Tuning a nanobody against a KilA-N domain-containing protein from Trichomonas vaginalis

This site on a KilA-N domain-containing protein from Trichomonas vaginalis mixes acidic side chains with a histidine, a lysine and the nonpolar surfaces of proline, leucine and phenylalanine. A binder has to cover the greasy parts without stripping water from charged groups and leaving them unpartnered. All structures and outcomes here come from computation, with nothing measured at the bench.

Target sequence: MEKKLHAKDEVMKAKDKSIQKRIPRSVPKGKEKNYKYMIYTEEMENEEDRDMVMLHLVRRNNKSFYDLAKIYKSDRNWFYRENLPISMTPNEDVKQIVQDTLPQTHYDMKGCTILTFKEDLPLLKEKITEYFDNFKQVE

Starting nanobody: EVQLVESGGGLVQAGGSLRLSCAASGSIFNIHYMGWYRQAPGKQRVVVASISREGRARYSNSVKGRFTISRDNAKNTVYLQMNSLKPEDTAVYYCWLLLLSGNQYWGQGTQVTVSS

Structure prediction before any mutation:
């Protein structure tokens, strides 16, 4: 357990009193935790492509996420975050992470889907997790 | 602390063949991909071929059918067999590896020159 607790606490607590506050009741519009983000998998139909996987990138508010409940509860749910600010552009940023991480021969992208290899998923998940973790700290 | 040692470049006539090799040494664990990029004068460095730990090869369209990549995991060595070489294949060829951590390493490059 690093001193990350210490350094983080100093910055955050020295800054304002609203930290301790009151269950924050007046959340600024556009800063609310309105959105859920999921990347879910789809298996390829052809046996020749069994080493590949389709990733579906979806951002939903609470109402529209209900339609994804079965996928969310299944093993197709590969990556999930909630309480995201509306200012994030996670689909564009995830696509950029893939492009920065892998050779161009290892993916194809169309709309909100990414075709890639199953063997690349652990590395991509690490990089995507870093992005979401660092975004919260910066924001 | 990771070193890539390339060999096999040189001058060859069009239609000829060359074989490049690259050995990785140092504190390397969990090599995900090994591969080759090339850079022609005045151009960007672009991927030529890559190969996974399981031996799955990927090729750029410009070299499919002419080049073959292979990998020896016990020696941490990657090979590029280049057949039916064309003047357009003239470039500095760079060995490349990607660790499962996401760290990338590059060789110093070896010149391949294909004369017409």
């Amino acid at each position: 357990m690093e001193k990350k607790l210490h350094a983080k606490d100093e910055v955050m607590k020295a800054k304002d009193k609203s930290i301790q506050k009151r269950i924050p009741r007046s959340v600024p519009k556009g800063k609310e935790k309105n959105y859920k983000y999921m990347i879910y998998t789809e298996e390829m139909e052809n046996e020749e492509d069994r080493d590949m996987v389709m990733l579906h990138l979806v951002r939903r508010n609470n109402k529209s996420f209900y339609d994804l409940a079965k996928i969310y509860k299944s093993d197709r749910n590969w990556f999930y975050r909630e309480n995201l600010p509306i200012s994030m552009t996670p689909n564009e940023d995830v696509k950029q992470i893939v492009q920065d991480t892998l050779p161009q021969t290892h993916y194809d992208m169309k709309g909100c889907t990414i075709l890639t290899f199953k063997e690349d998923l652990p590395l991509l998940k690490e990089k995507i997790t870093e992005y979401f973790d660092n975004f919260k700290q910066v924001e | 602390e990771v070193q890539l040692v390339e060999s096999g470049g040189g001058l060859v006539q069009a239609g000829g063949s060359l074989r490049l090799s690259c050995a990785a040494s140092g504190s390397i664990f969990n090599i995900h991909y090994m591969g080759w990029y090339r850079q022609a004068p005045g151009k960007q460095r672009v991927v030529v071929a890559s190969i996974s730990r399981e031996g799955r090869a990927r090729y750029s369209n410009s070299v499919k059918g002419r080049f073959t990549i292979s990998r020896d995991n016990a020696k941490n060595t990657v090979y590029l067999q280049m057949n039916s070489l064309k003047p357009e294949d003239t470039a500095v060829y760079y060995c490349w590896l990607l660790l499962l951590s996401g760290n990338q390493y590059w060789g110093q490059g070896t010149q391949v020159t294909v004369s017409s």

Numbering runs sequentially along each chain and follows no antibody scheme. At the start, the binder's His32 and Tyr33 in CDR1 meet target Glu119 and Asp120, Arg58 in CDR2 pairs with target Asp51, and Trp96 and Leu98 in CDR3 rest on target Pro103 and Leu123, respectively.

The first candidate combines Ser50→Asn in CDR2 with Leu100→Ile in CDR3, and the modelled interface deteriorates. Ser50 only grazes target Thr105 and His106, as Leu100 does target Leu123 and Glu126. The candidate cannot be placed reliably, so neither mutation can be singled out, and the starting design remains the running best.

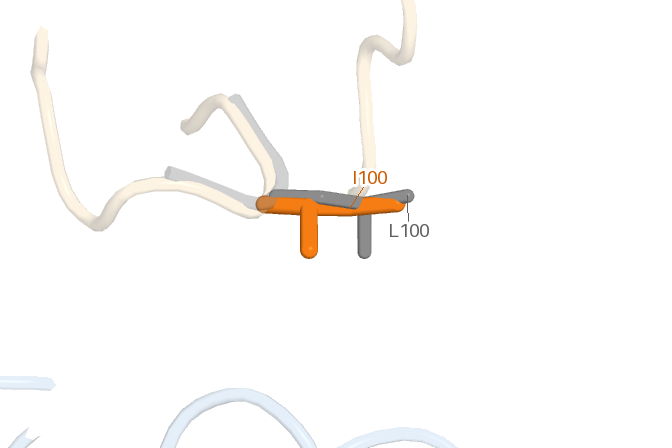
Leu100→Ile is overlaid on the earlier pose, with the old side chain gray and the new one orange; target residues, blue elsewhere, are too distant to draw. Each close-up shows one of several predicted models, with close polar atoms joined by dashes; a bond that most other predictions lack is treated as absent in the text.

Tyr59→Phe in CDR2 with Gly102→Asp in CDR3 comes out behind in the prediction. Tyr59 skims target Thr105, and Gly102 skims target Leu123 and Lys127. Losing a hydroxyl or glycine's backbone freedom could each matter, but there is no dependable model of the new contacts.

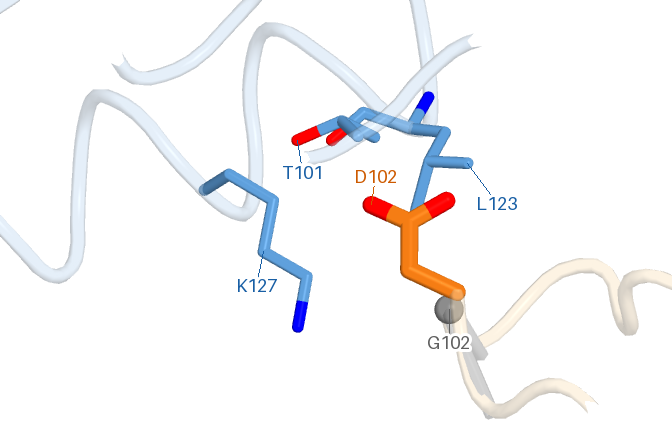
Gly102→Asp is overlaid on the earlier pose beside target Thr101, Leu123 and Lys127.

Arg56→Trp in CDR2 is expected to hurt. The arginine makes only marginal contact with target Asp51 and Glu119, and the tryptophan's placement is uncertain. Charges attract at a distance, so a cation between these acids may be useful even without close contact.

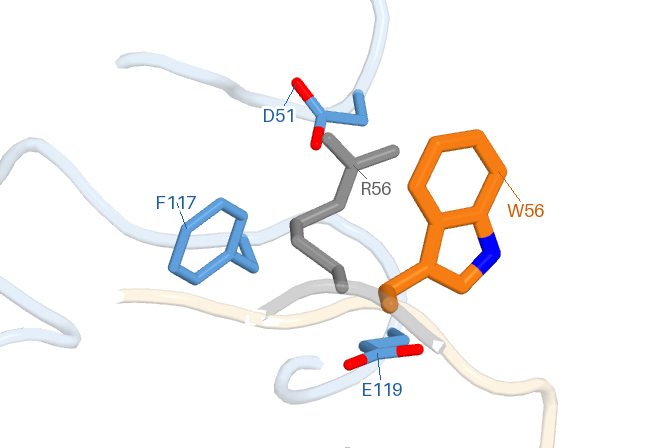
Arg56→Trp is shown with target Asp51, Phe117 and Glu119.

With Tyr33→Ile in CDR1 and Ser50→Gly in CDR2, the modelled interface deteriorates. Tyr33 hydrogen-bonds to target His106, Glu119 and Asp120, whereas Ser50 hardly reaches the target. An isoleucine side chain cannot make those bonds, which is a plausible cost, although the mutations come together and yield no trustworthy pose.

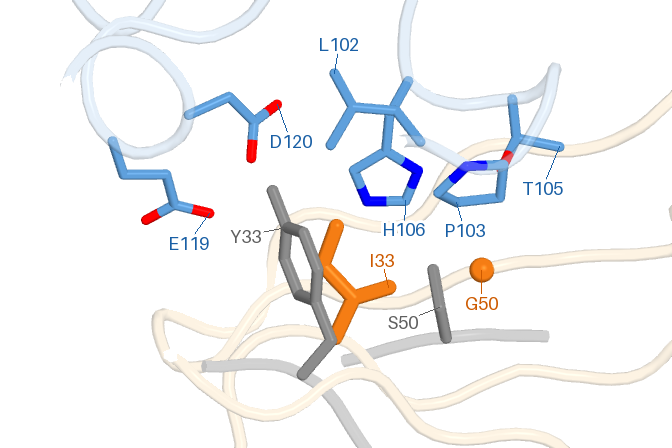
Tyr33→Ile and Ser50→Gly appear with target residues including Thr105, His106, Glu119 and Asp120.

Ser101→Thr in CDR3 comes out ahead in the prediction and becomes the running best. Serine brushes target Leu123, Glu126 and Lys127, while threonine gains a backbone hydrogen bond to Lys127. The added methyl may act indirectly, since a β-branched residue restricts the conformations a loop adopts. In this model, the binder's Arg56 and Arg58 both form salt bridges with target Glu119.

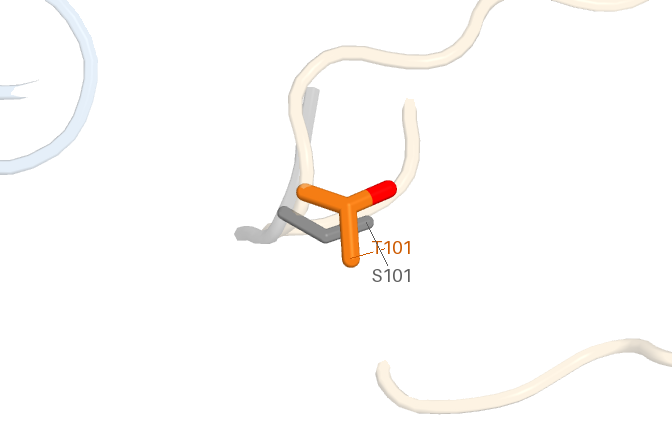
Ser101→Thr is shown with no target residue near enough to draw.

Leu98→Val in CDR3 falls far behind the running best in the prediction. Leucine lies against target Leu123, a natural hydrophobic pairing. Valine is shorter and branches closer to the backbone, so it may lose reach or disturb the loop, though its own contacts are unresolved.

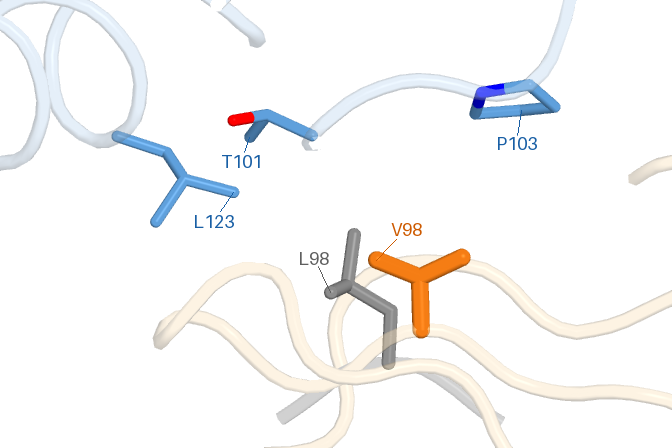
Leu98→Val is shown with target Thr101, Pro103 and Leu123.

Tyr59→His in CDR2 leaves the modelled interface about level and is not kept. Either ring just skims target Thr105. Elsewhere, the binder's Leu98 loses its packing against target Leu123 at no evident net cost, which suggests that this contact alone does not explain the value of Leu98.

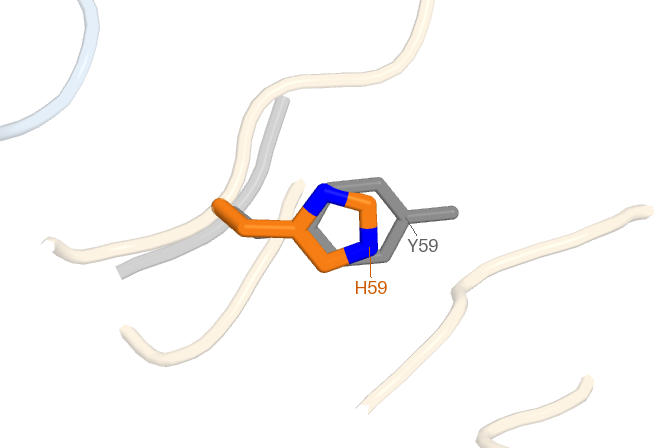
Tyr59→His appears without target residues, as none is close enough.

After Leu98→Phe in CDR3, the modelled interface deteriorates sharply. A rigid ring replaces the aliphatic side chain beside target Leu123, and no reliable pose emerges. With both smaller and larger nonpolar residues disfavored, the likely requirement is leucine's particular shape, perhaps partly to support the loop.

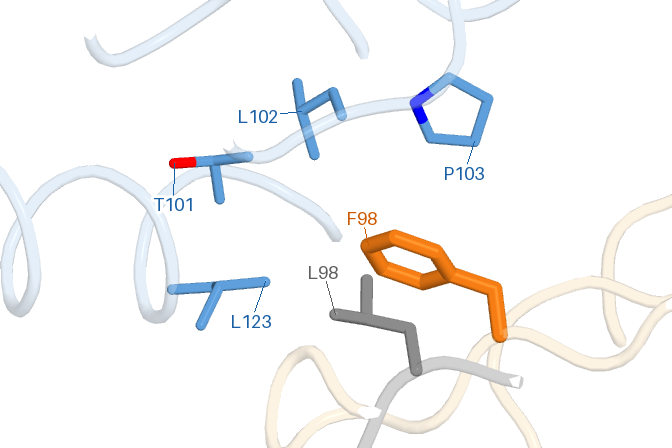
Leu98→Phe is shown with target Thr101, Leu102, Pro103 and Leu123.

Tyr59→Gln in CDR2 is expected to hurt. Tyrosine's faint contact with target Thr105 does not explain this, and the glutamine cannot be located with confidence. Since histidine is tolerated, an aromatic ring may matter locally; the phenylalanine candidate cannot test that because it carries a second mutation.

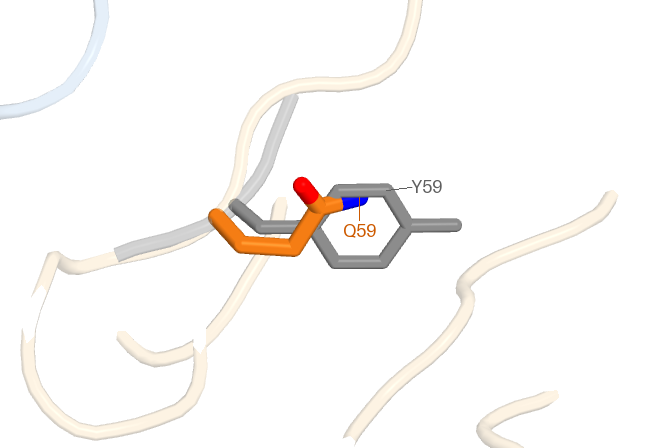
Tyr59→Gln is shown with no target residue within drawing distance.

Arg58→Tyr in CDR2 comes out far behind in the prediction. In the running best, the arginine lies across target His106 and Phe117 and forms a salt bridge with Glu119. Tyrosine removes the charge and puts a broad, stiff ring in place of a flexible chain. Poor fit is a possible cause, but the pose is too uncertain to show it.

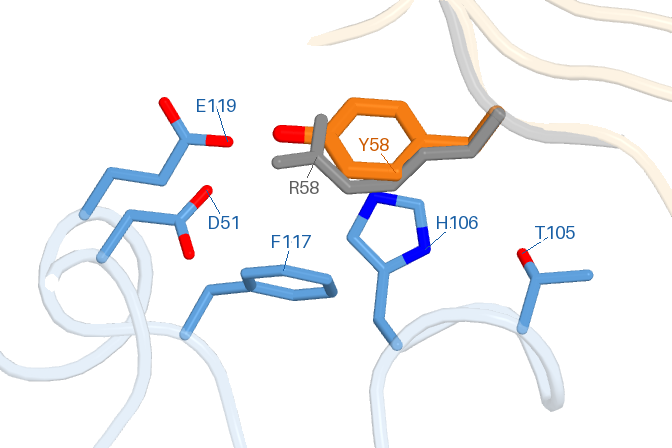
Arg58→Tyr is overlaid on the earlier pose with target Asp51, Thr105, His106, Phe117 and Glu119.

Pairing Tyr33→Val in CDR1 with Arg56→Ile in CDR2 is expected to hurt greatly. Tyr33 hydrogen-bonds to target Glu119 and Asp120, and Arg56 pairs with that same glutamate. Nonpolar replacements would plausibly leave these acids short of partners, although no secure model shows this and the loss cannot be divided between the mutations.

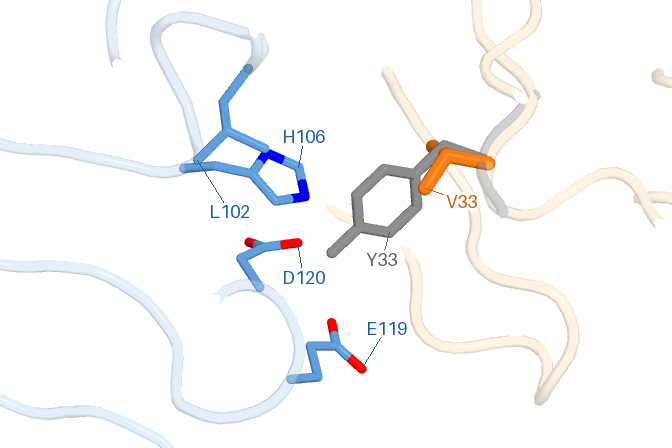
Tyr33→Val is overlaid on the earlier pose beside target Leu102, His106, Glu119 and Asp120.

The modelled interface deteriorates markedly with Gln104→Asp in CDR3. The binder's glutamine hydrogen-bonds to the backbone of target Asp100, and the new contacts are undetermined. Aspartate is shorter, lacks the amide donor and could bring negative charge near an acidic residue, any of which might contribute.

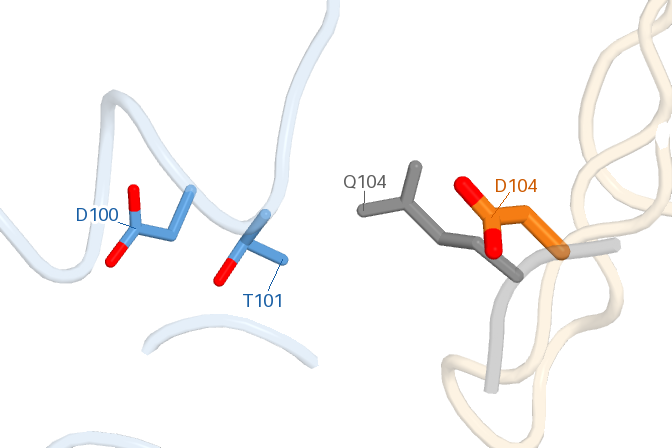
The binder's Gln104→Asp is shown with target Asp100 and Thr101.

Trp96→Gln in CDR3 lands far behind in the prediction. The indole rests on target Pro103, a familiar arrangement in which proline's ring hydrogens meet an aromatic face. The glutamine candidate has no convincing pose, and losing that broad surface is the likely reason.

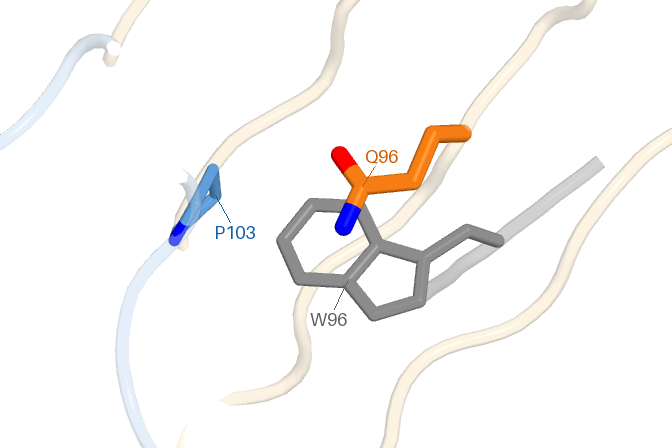
Trp96→Gln is shown beside target Pro103.

Tyr33→Ile, now alone in CDR1, comes out behind in the prediction. Isoleucine keeps contact with target His106 and reaches Pro103, but gives up the packing on Asp120 and the hydrogen bonds to Glu119 and Asp120. Around it, the binder's Ser50 gains a hydrogen bond to target Thr105, Arg56 packs and pairs with target Asp51, and framework Val47 loses its contact with target Pro103. The gains apparently fail to cover the losses.

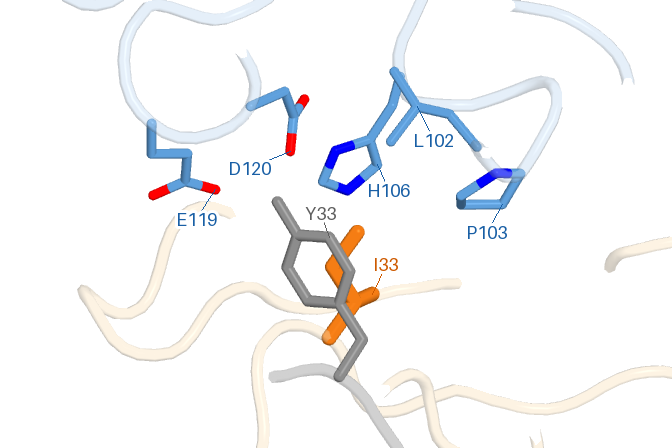
Tyr33→Ile is shown with target Leu102, Pro103, His106, Glu119 and Asp120.

With Tyr33→Ser in CDR1, the modelled interface deteriorates severely. Serine retains a hydroxyl but is probably too short to carry it to target Glu119 and Asp120 or to cover His106. Its pose is unreliable, yet the milder loss with isoleucine suggests that bulk and polar reach both count.

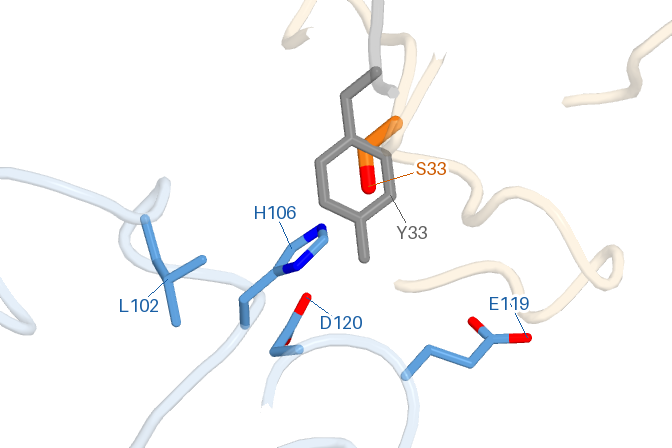
Tyr33→Ser appears with target Leu102, His106, Glu119 and Asp120.

Ser50→Asp with Arg58→Val, both in CDR2, is expected to help, and the pair joins Thr101 in the running best. Where serine only grazed the target, Asp50 packs against and hydrogen-bonds to target His106, whose imidazole suits a carboxylate. Val58 gives up the salt bridge to target Glu119 but keeps contact with His106 and Phe117 and adds Thr105. The binder's Arg56 also settles against target Phe117. Position 58 can thus do without a charge in this setting, though neither mutation can be credited alone.

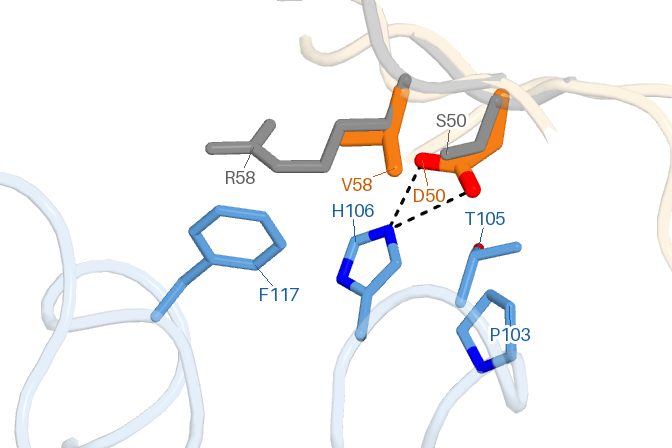
Ser50→Asp and Arg58→Val are shown with target Pro103, Thr105, His106 and Phe117, the old binder overlaid on the new pose.

Leu100→Arg in CDR3 comes out ahead in the prediction and is carried forward. Both side chains only brush target Leu123 and Glu126, so the contacts do not explain the gain. Longer-range attraction to an acidic surface is possible, but no salt bridge appears.

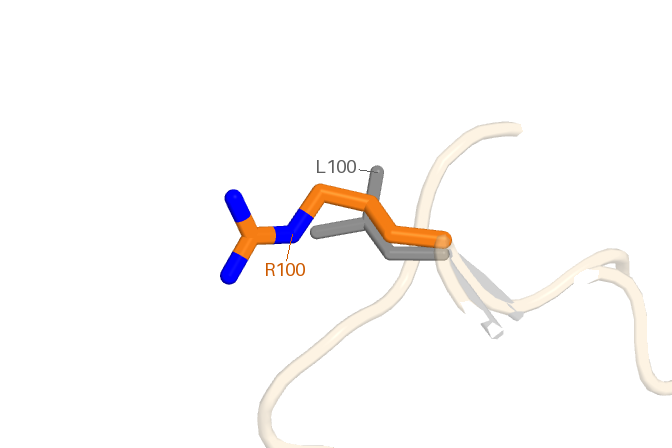
Leu100→Arg is shown with no target residue close enough to include.

That candidate is the overall best, carrying Ser50→Asp, Arg58→Val, Leu100→Arg and Ser101→Thr. It comes out far ahead of the start in the prediction, with an interface modelled at moderate confidence.

Final nanobody: EVQLVESGGGLVQAGGSLRLSCAASGSIFNIHYMGWYRQAPGKQRVVVADISREGRAVYSNSVKGRFTISRDNAKNTVYLQMNSLKPEDTAVYYCWLLLRTGNQYWGQGTQVTVSS

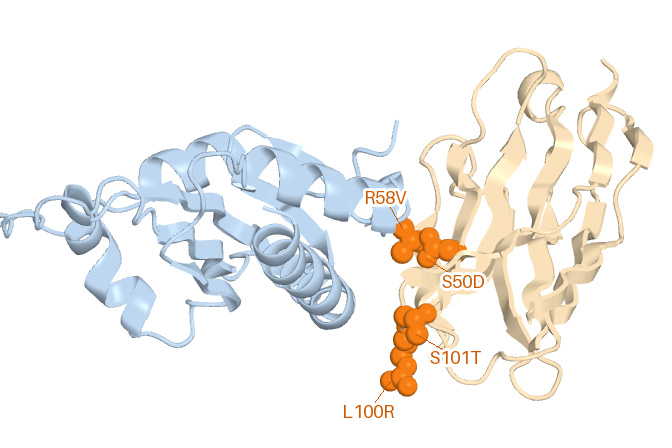
The whole final complex has the target in pale blue and the binder in pale orange, with side chains that differ from the start as orange spheres.

The predictions favor a binder that meets target Glu119 and Asp120 with polar partners: His32, the long hydroxyl-bearing ring of Tyr33, and a positive charge at position 56. The binder's Glu54 remains near target Glu119, a possible repulsion that goes untested. Around target His106 and Phe117, they favor a carboxylate at 50 together with a compact valine at 58. Target Pro103 is covered by the binder's Trp96 and Val47, while binder Gln104 bonds to the backbone of target Asp100.

Elsewhere in CDR3, the predictions favor threonine at 101, arginine at 100 and leucine at 98, even though Leu98 is not among the final model's main contacts. They disfavor small or aliphatic replacements for Tyr33, tryptophan at 56, tyrosine at 58, glutamine in place of the rings at 59 and 96, resizing Leu98, and aspartate at 104.